The surface that this nanobody covers on an OmpR/PhoB-type domain-containing protein from Bacillales consists mainly of short strands and their surrounding loops, together with the tail of the chain. All structures and changes in binding described here are computed predictions rather than measurements.

Target sequence: MYLDKDCYLDVSQEVLVKRGLRIHFSRIQFRILERLAQDICRPVSSEEIIAYAWGPHSLVSKDELYVYINRIRNRLEDNPKKPKYLLSVRGYGYILFQRVKDTDLLKKH

Starting nanobody: EVQLLESGGGEVQPGGSLRLSCAASGFTVRNNYMSWYRQAPGKQREWVSTIAPSGGIQYAESVKGRFTISRDNAKNTLYLQMSSLRAEDTAVYYCANLSLEPDPEPDMIFAVLYWGQGTLVTVKP

Backbone model:
């Protein structure tokens, strides 16, 4: 799955290929990305992300999810403090965007 | 300010049809990701359908081939045409706008979902 011209998420190998470099994620980090990618360009609730990544009966908090989101951003984003792929949806969860032709979501302010 | 007002809900027999409307103000429907969600009693709110600014359309698997999302940009209105309705489609249906907004502190962009009040659809068993 392409997130950008030079940014490819390989689900089968659990890696990100960014500008020709292979970047591995931890198992939990990758499951979070995988869940978001299943609903690419649509928000996924924190509860649903947690259930997918850690299991439906997990006691993992939204604060712990936030820690993993930041770890993912550090590998995924060119600037983790100004994300363009992995955005927070305030009071709900997270969304993974594409910046290819079908990425009208990424209109600038 | 962003406002979303759903209408068109009601009671219907299995196999029946309804058309939901969502009148929007405070933003332009054409320029935003517009969605329908639904919430059955005692269940979590679930995604139903989205129309992108580009006109790209996606449906939840449970409604594909039965529901049609559309918009009228001149009326600034989103629609959901529902057909072949089933008892499991009984829910409150919500219109949603996904907005990208700057966060002045820290200086980043985040997303906000704006919700309507909902309109009830009841499919009799």
């Amino acid at each position: 799955m392409y997130l950008d011209k030079d940014c490819y998420l390989d689900v089968s190998q659990e890696v990100l290929v960014k500008r020709g470099l292979r970047i591995h994620f931890s198992r939990i980090q990758f499951r979070i990305l995988e869940r978001l990618a299943q609903d690419i360009c649509r928000p996924v609730s924190s509860e649903e992300i947690i259930a997918y990544a850690w299991g439906p009966h997990s006691l993992v908090s939204k604060d712990e999810l936030y820690v993993y989101i930041n770890r993912i951003r550090n590998r995924l984003e060119d600037n983790p403090k100004k994300p363009k792929y992995l955005l927070s949806v305030r009071g709900y969860g997270y969304i993974l965007f594409q910046r290819v032709k079908d990425t009208d979501l990424l209109k600038k302010h | 300010e962003v406002q979303l007002l759903e209408s068109g809900g009601g009671e219907v027999q299995p196999g029946g049809s309804l058309r939901l409307s969502c009148a929007a103000s405070g933003f332009t429907v054409r320029n935003n990701y517009m969605s329908w969600y639904r919430q059955a009693p005692g269940k979590q709110r679930e995604w139903v359908s989205t129309i992108a600014p580009s006109g790209g359309i996606q449906y939840a698997e449970s409604v594909k081939g039965r529901f049609t999302i559309s918009r009228d940009n001149a009326k600034n209105t989103l629609y959901l045409q529902m057909s072949s309705l089933r008892a499991e489609d009984t829910a409150v249906y919500y219109c949603a706008n996904l907005s990208l907004e700057p966060d002045p502190e820290p200086d980043m962009i985040f997303a906000v979902l704006y919700w309507g009040q909902g309109t009830l659809v009841t499919v009799k068993p």

Numbering is sequential along each chain and follows no antibody scheme. Each step makes substitutions in the current lead, initially the starting nanobody.

The first step combines p.Glu101Asp and p.Met108Trp in CDR3. Glu101 has no steady partner, while Met108 rests on target Pro83. What the pair produces is essentially unaltered predicted binding. Neither new residue holds a contact, suggesting that the one with Pro83 is dispensable.

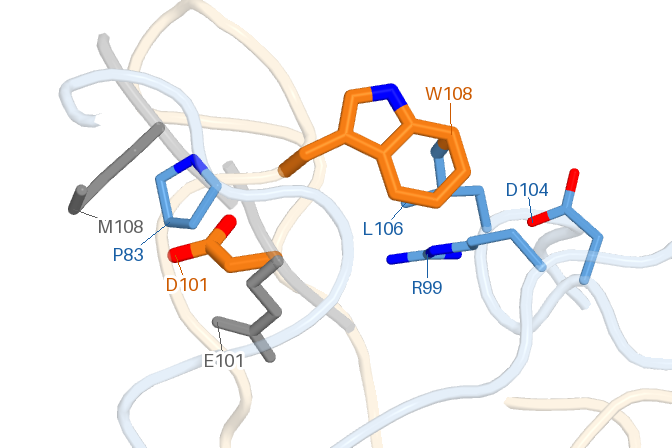
The p.Met108Trp and p.Glu101Asp sites with target Pro83 and Asp104, old side chains gray, new ones orange and target residues blue. Throughout, dashed lines are the polar contacts of just the one model drawn; the text goes by what most predictions agree on, which may be fewer bonds.

Next come p.Asn31Ser in CDR1 and p.Phe110Glu in CDR3. Asn31 grazes target Lys107, and Phe110 lies against target Arg90. The variant is expected to keep about the same affinity. Ser31 makes no steady contact, and Glu110 adds a salt bridge to Arg90, but the pose shifts and losses elsewhere may offset this.

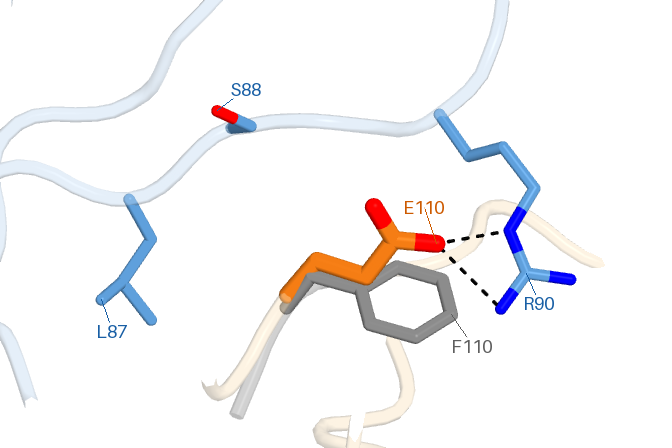
The p.Phe110Glu site with target Leu87, Ser88 and Arg90.

Within CDR3, p.Leu100Val accompanies p.Pro102Ile. Leu100 contacts target Phe97, Leu105 and His109, whereas Pro102 has no partner. Our model suggests that the pair enhances recognition, and it becomes the current lead. Val100 meets target Leu87 and Leu105, Ile102 stays free, and binder Tyr33 and Ile109 reach target Phe97 and Lys82, respectively. The loop may seat better, although neither substitution can take sole credit.

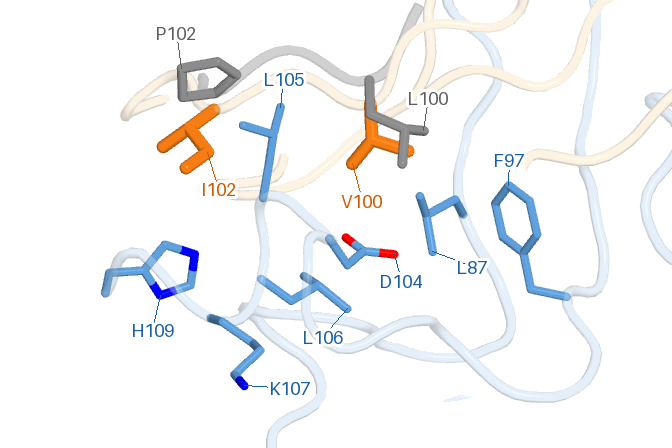
The p.Leu100Val and p.Pro102Ile sites with target Leu87, Phe97 and Leu105.

The substitutions p.Glu101Met and p.Ile102Val alter two residues without steady target contacts. What they produce is far weaker predicted binding. No reliable pose emerges, and the contacts do not explain the loss.

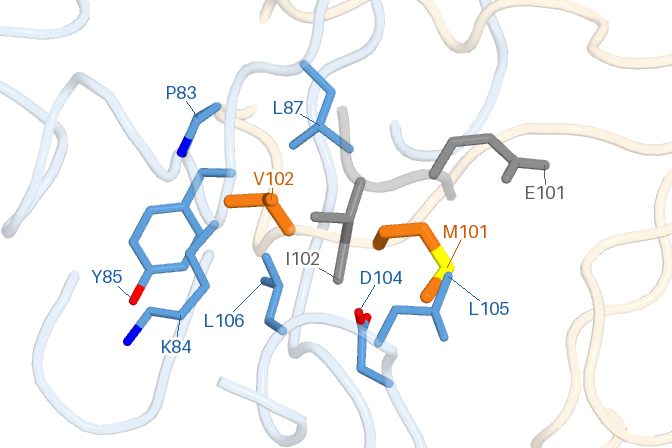
The p.Glu101Met and p.Ile102Val sites, overlaid on the earlier pose, with target Leu87 and Leu105.

In CDR2, p.Gln58Asp replaces a residue that brushes target Ile40 and Arg42, while p.Val100Tyr replaces the valine against target Leu87 and Leu105. This variant is predicted to lose affinity. Asp58 nevertheless forms a salt bridge with Arg42, and Tyr100 adds target Phe97. Crowding by the ring or the cost of burying a charge might outweigh these gains.

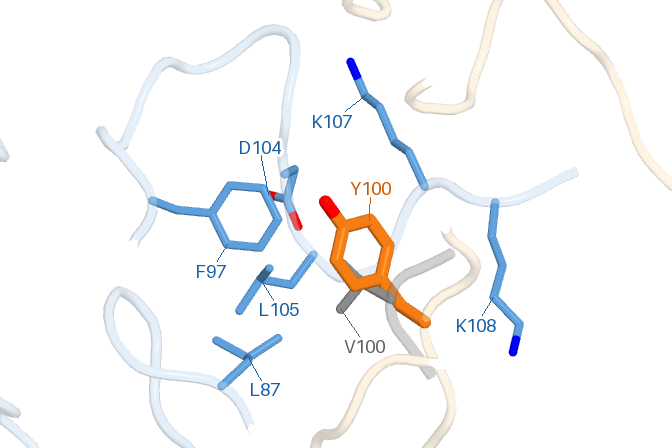
The p.Val100Tyr site with target Leu87, Phe97 and Leu105.

The same lightly engaged glutamine changes through p.Gln58Arg, alongside p.Gly56Ser at a position without contacts. Our model suggests little effect on recognition. Ser56 stays free and Arg58 only skims target Ile40 and Gln98, consistent with a peripheral role.

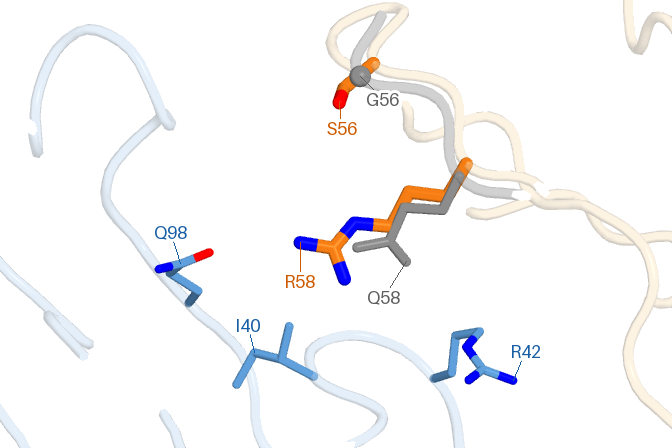
The p.Gln58Arg and p.Gly56Ser sites with target Ile40, Arg42 and Gln98.

Back in CDR3, p.Asp107Tyr joins p.Leu113Phe. Asp107 grazes target Lys81, and Leu113 sits against target Pro43 and Tyr92. The computed result is weaker binding. Tyr107 gains target Lys82, but Phe113 loses Tyr92, so a rigid ring may fit this hydrophobic patch less well.

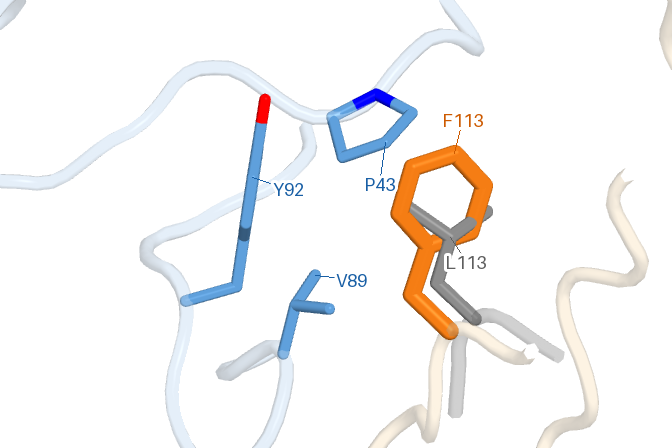
The p.Leu113Phe site with target Pro43, Val89 and Tyr92.

In CDR1, p.Tyr33Thr removes a ring lying on target Phe97, while p.Val112Ile enlarges a CDR3 residue that scarcely reaches target Arg90. The variant is expected to retain similar affinity. In a shifted pose, Thr33 contacts target Leu105 and hydrogen-bonds to its backbone, and Ile112 brushes target Val89 and Arg90. New contacts plausibly compensate for the old.

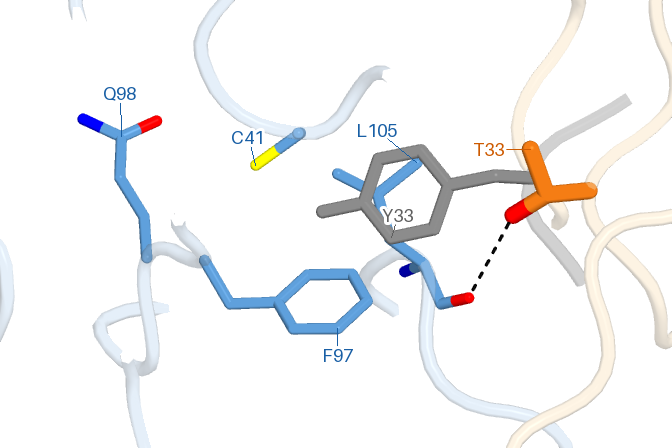
The p.Tyr33Thr site with target Phe97 and Leu105.

Another step pairs p.Gly56Ser, at the unengaged glycine, with p.Ile109Thr, where isoleucine touches target Lys82 and Leu87. Our model suggests that recognition hardly changes. Ser56 again has no partner, and Thr109 retains only Leu87, which may suffice here.

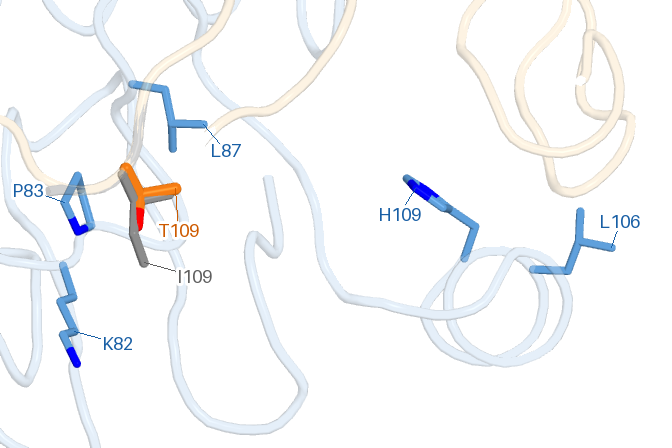
The p.Ile109Thr site with target Lys82 and Leu87.

That isoleucine also changes in p.Ile109Tyr, combined with p.Ala111Glu. Ala111 rests on target Val89 and forms backbone hydrogen bonds with target Ser88 and Arg90. What these substitutions produce is much weaker predicted binding, with no dependable pose. A long, charged side chain may not fit where the backbones pair so closely, though this step alone cannot assign the cause.

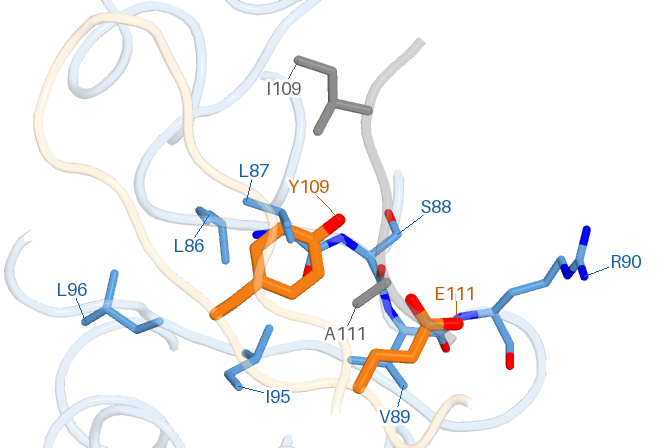
The p.Ile109Tyr and p.Ala111Glu sites, overlaid on the earlier pose, with target Ser88, Val89 and Arg90.

Then p.Ile109Tyr returns with p.Val112Gln, altering the contact with target Lys82 and Leu87 and the faint one with target Arg90. This variant is predicted to roughly match the current lead in affinity. Tyr109 keeps both partners and adds target Leu106, while Gln112 still skims Arg90. Tolerance of the tyrosine points to Glu111 as the likelier cause of the preceding loss.

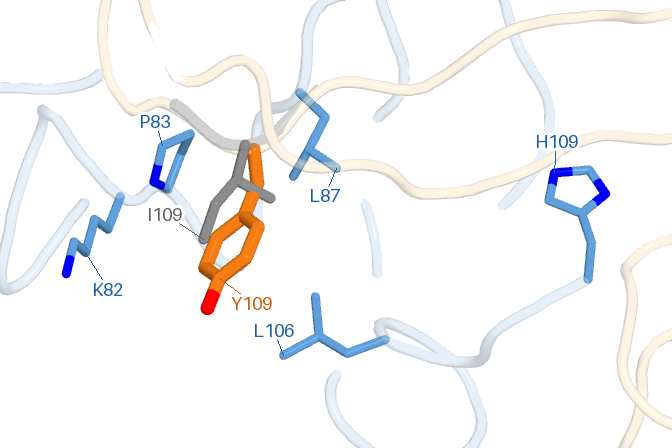
The p.Ile109Tyr site with target Lys82, Leu87 and Leu106.

The substitution p.Pro106Leu changes a CDR3 residue without contacts, and p.Ile109Thr again shortens the side chain on target Lys82 and Leu87. Our model suggests that together they severely hinder recognition, leaving no trustworthy pose. Since Thr109 is tolerated in another pairing, the combination may be responsible, but the contacts offer no explanation.

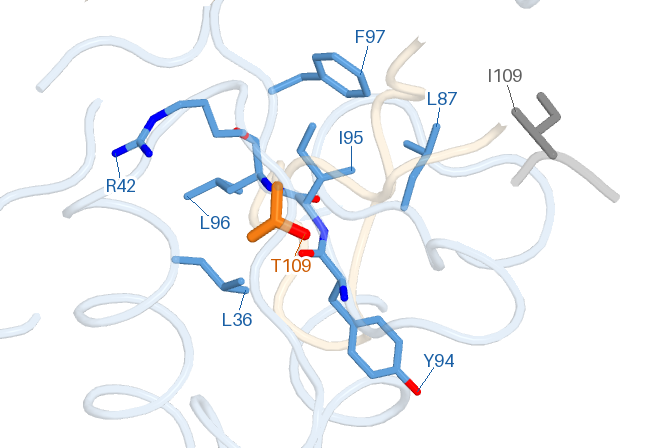
The p.Ile109Thr site, overlaid on the earlier pose, with target Leu87, Ile95 and Phe97.

With p.Tyr33Lys and p.Phe110Gly, the rings facing target Phe97 and Arg90, respectively, are replaced. The outcome is far weaker modelled binding, and the nanobody cannot be placed with confidence. Charge beside a hydrophobic patch, or lost packing and added flexibility from glycine, could each contribute.

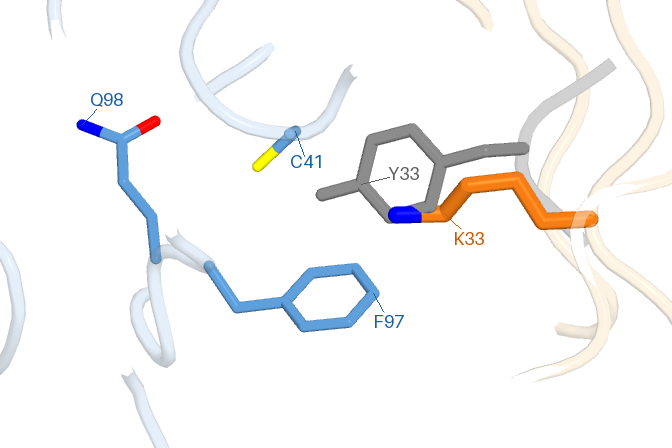
The p.Tyr33Lys site with target Cys41, Phe97 and Gln98.

Next, p.Ser54Glu alters a now unengaged CDR2 residue, and p.Leu113Trp enlarges the side chain on target Pro43 and Tyr92. The variant is expected to lose affinity. Trp113 keeps both partners, while Glu54 approaches target Asp102, so charge repulsion, excess bulk or both may be at work.

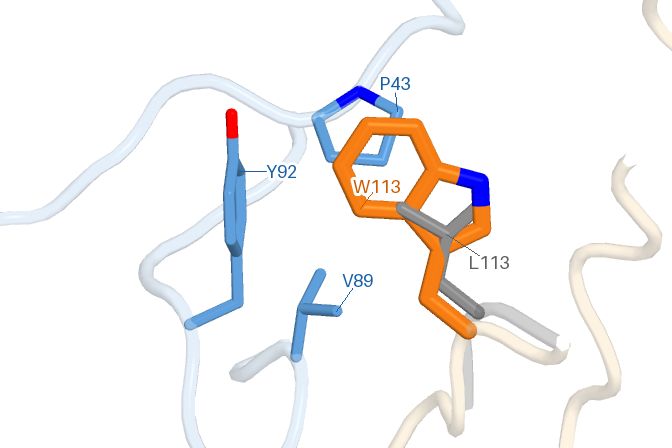
The p.Leu113Trp site with target Pro43, Val89 and Tyr92.

The pair p.Tyr33His and p.Asp107Leu changes residues that rest on target Phe97 and graze target Lys81, respectively. Our model suggests that recognition is largely unaffected. His33 only brushes target Cys41, but Leu107 settles against target Lys82, perhaps balancing the loss.

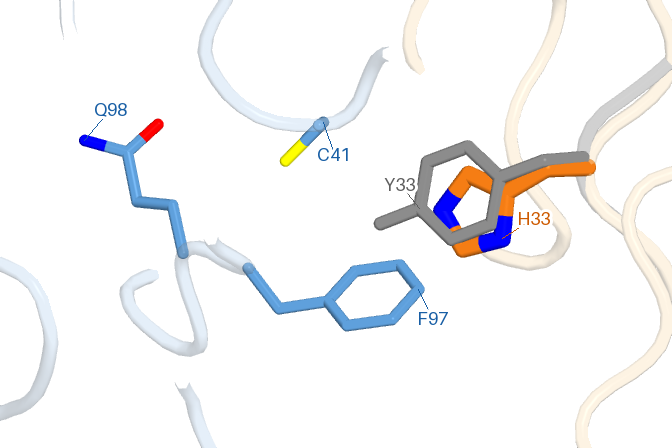
The p.Tyr33His site with target Cys41 and Phe97.

The adjacent p.Val112Ala and p.Leu113Lys alter a marginal contact with target Arg90 and the packing against target Pro43 and Tyr92. What they produce is greatly weakened predicted binding. The nanobody adopts a different pose in which neither residue engages the target, plausibly because the patch cannot accommodate a charged lysine.

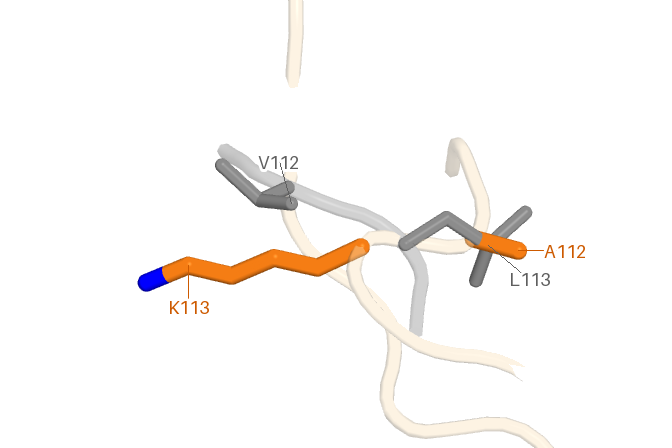
The p.Leu113Lys and p.Val112Ala sites, with the old binder overlaid on the new pose.

The unengaged proline changes again in p.Pro106Leu, now with p.Phe110Ile at the residue lying on target Arg90. This variant is predicted to gain affinity and becomes the current lead. Ile110 keeps Arg90, binder Leu106 grazes target Lys81, and binder Ile109 gains a backbone hydrogen bond with that lysine. The loop may be better positioned, and the effect of replacing its proline appears to depend on the accompanying substitution.

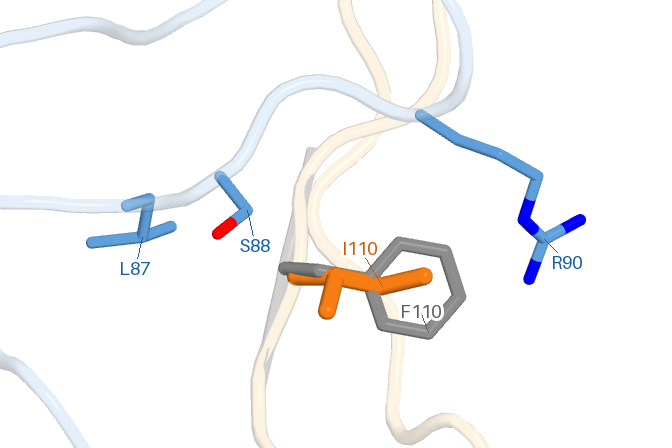
The p.Phe110Ile site with target Leu87, Ser88 and Arg90.

On this background, p.Phe27His in CDR1 joins p.Leu113Ile. Phe27 has no steady partner, and Leu113 now touches target Pro43, Val89 and Tyr92. Our model suggests enhanced recognition, and both are carried forward. Ile113 retains those partners, while His27 meets target His109. Binder Thr28 and Asn32 also engage His109, and binder Asn31 hydrogen-bonds to the backbone of target Lys108. Recruitment of CDR1 is a plausible reason, although neither substitution is tested alone.

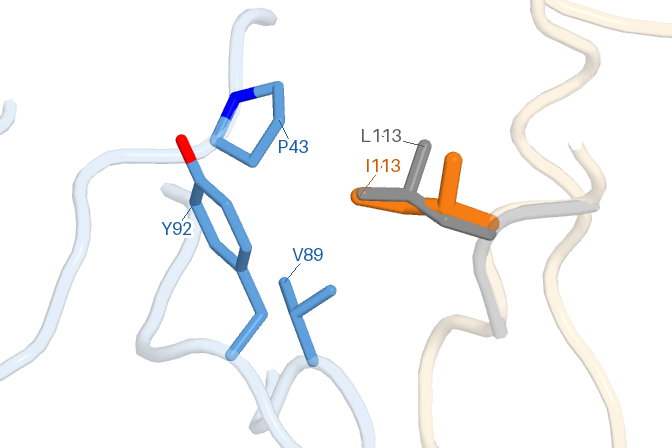
The p.Leu113Ile site with target Pro43, Val89 and Tyr92.

In CDR3, p.Val100Ile is paired with p.Met108Trp. Val100 now contacts target Leu87, Phe97, Leu105, Leu106 and His109, and Met108 lies on target Lys81. What results is far weaker predicted binding. Trp108 keeps Lys81, but Ile100 loses Leu106 and His109, and CDR1 loses part of its hold on His109. Added bulk may displace the target's tail, though the two effects are not separated.

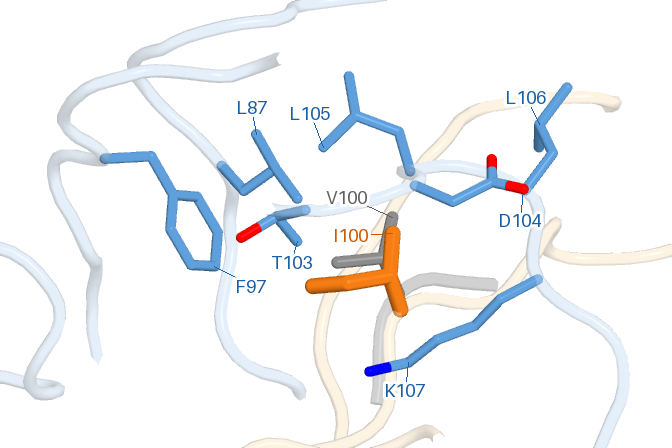
The p.Val100Ile site with target Leu87, Phe97 and Leu105.

The best design overall carries p.Phe27His, p.Leu100Val, p.Pro102Ile, p.Pro106Leu, p.Phe110Ile and p.Leu113Ile. Its interface is confidently modelled, and it is predicted to bind far better than the start.

Final nanobody: EVQLLESGGGEVQPGGSLRLSCAASGHTVRNNYMSWYRQAPGKQREWVSTIAPSGGIQYAESVKGRFTISRDNAKNTLYLQMSSLRAEDTAVYYCANLSVEIDPELDMIIAVIYWGQGTLVTVKP

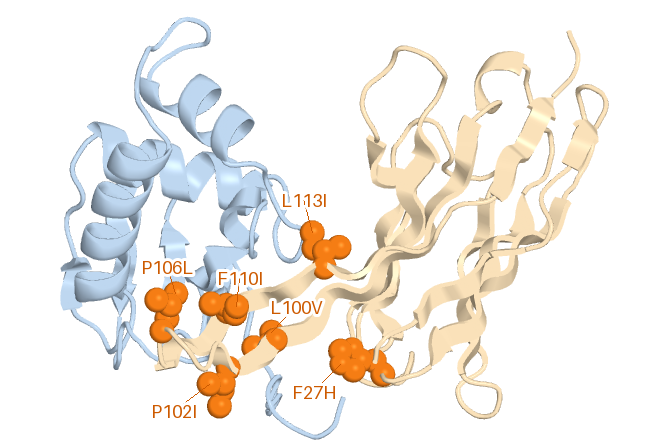
The final complex, with the target pale blue, the binder pale orange and side chains differing from the start as orange spheres.

The predictions favor a largely hydrophobic CDR3 whose backbone pairs with the target, through Ala111 at target Ser88 and Arg90 and through Ile109 at target Lys81. They favor compact valine at binder position 100 against target Leu87, Phe97 and Leu105, a branched aliphatic residue at 113 against target Pro43, Val89 and Tyr92, and a side chain at 110 that can lie along target Arg90. CDR1, carrying His27, adds contacts to the target's tail, while binder positions 33, 56, 109 and 112 tolerate some variation.

Because the substitutions come in pairs, the cautions remain inferences. The predictions disfavor larger residues at binder position 100, rings or charge at 113, glutamate at 111, an acidic residue near target Asp102, and lysine at 33 combined with glycine at 110. They also counsel care at CDR3 positions with little or no target contact, where changes can still unsettle the modelled complex.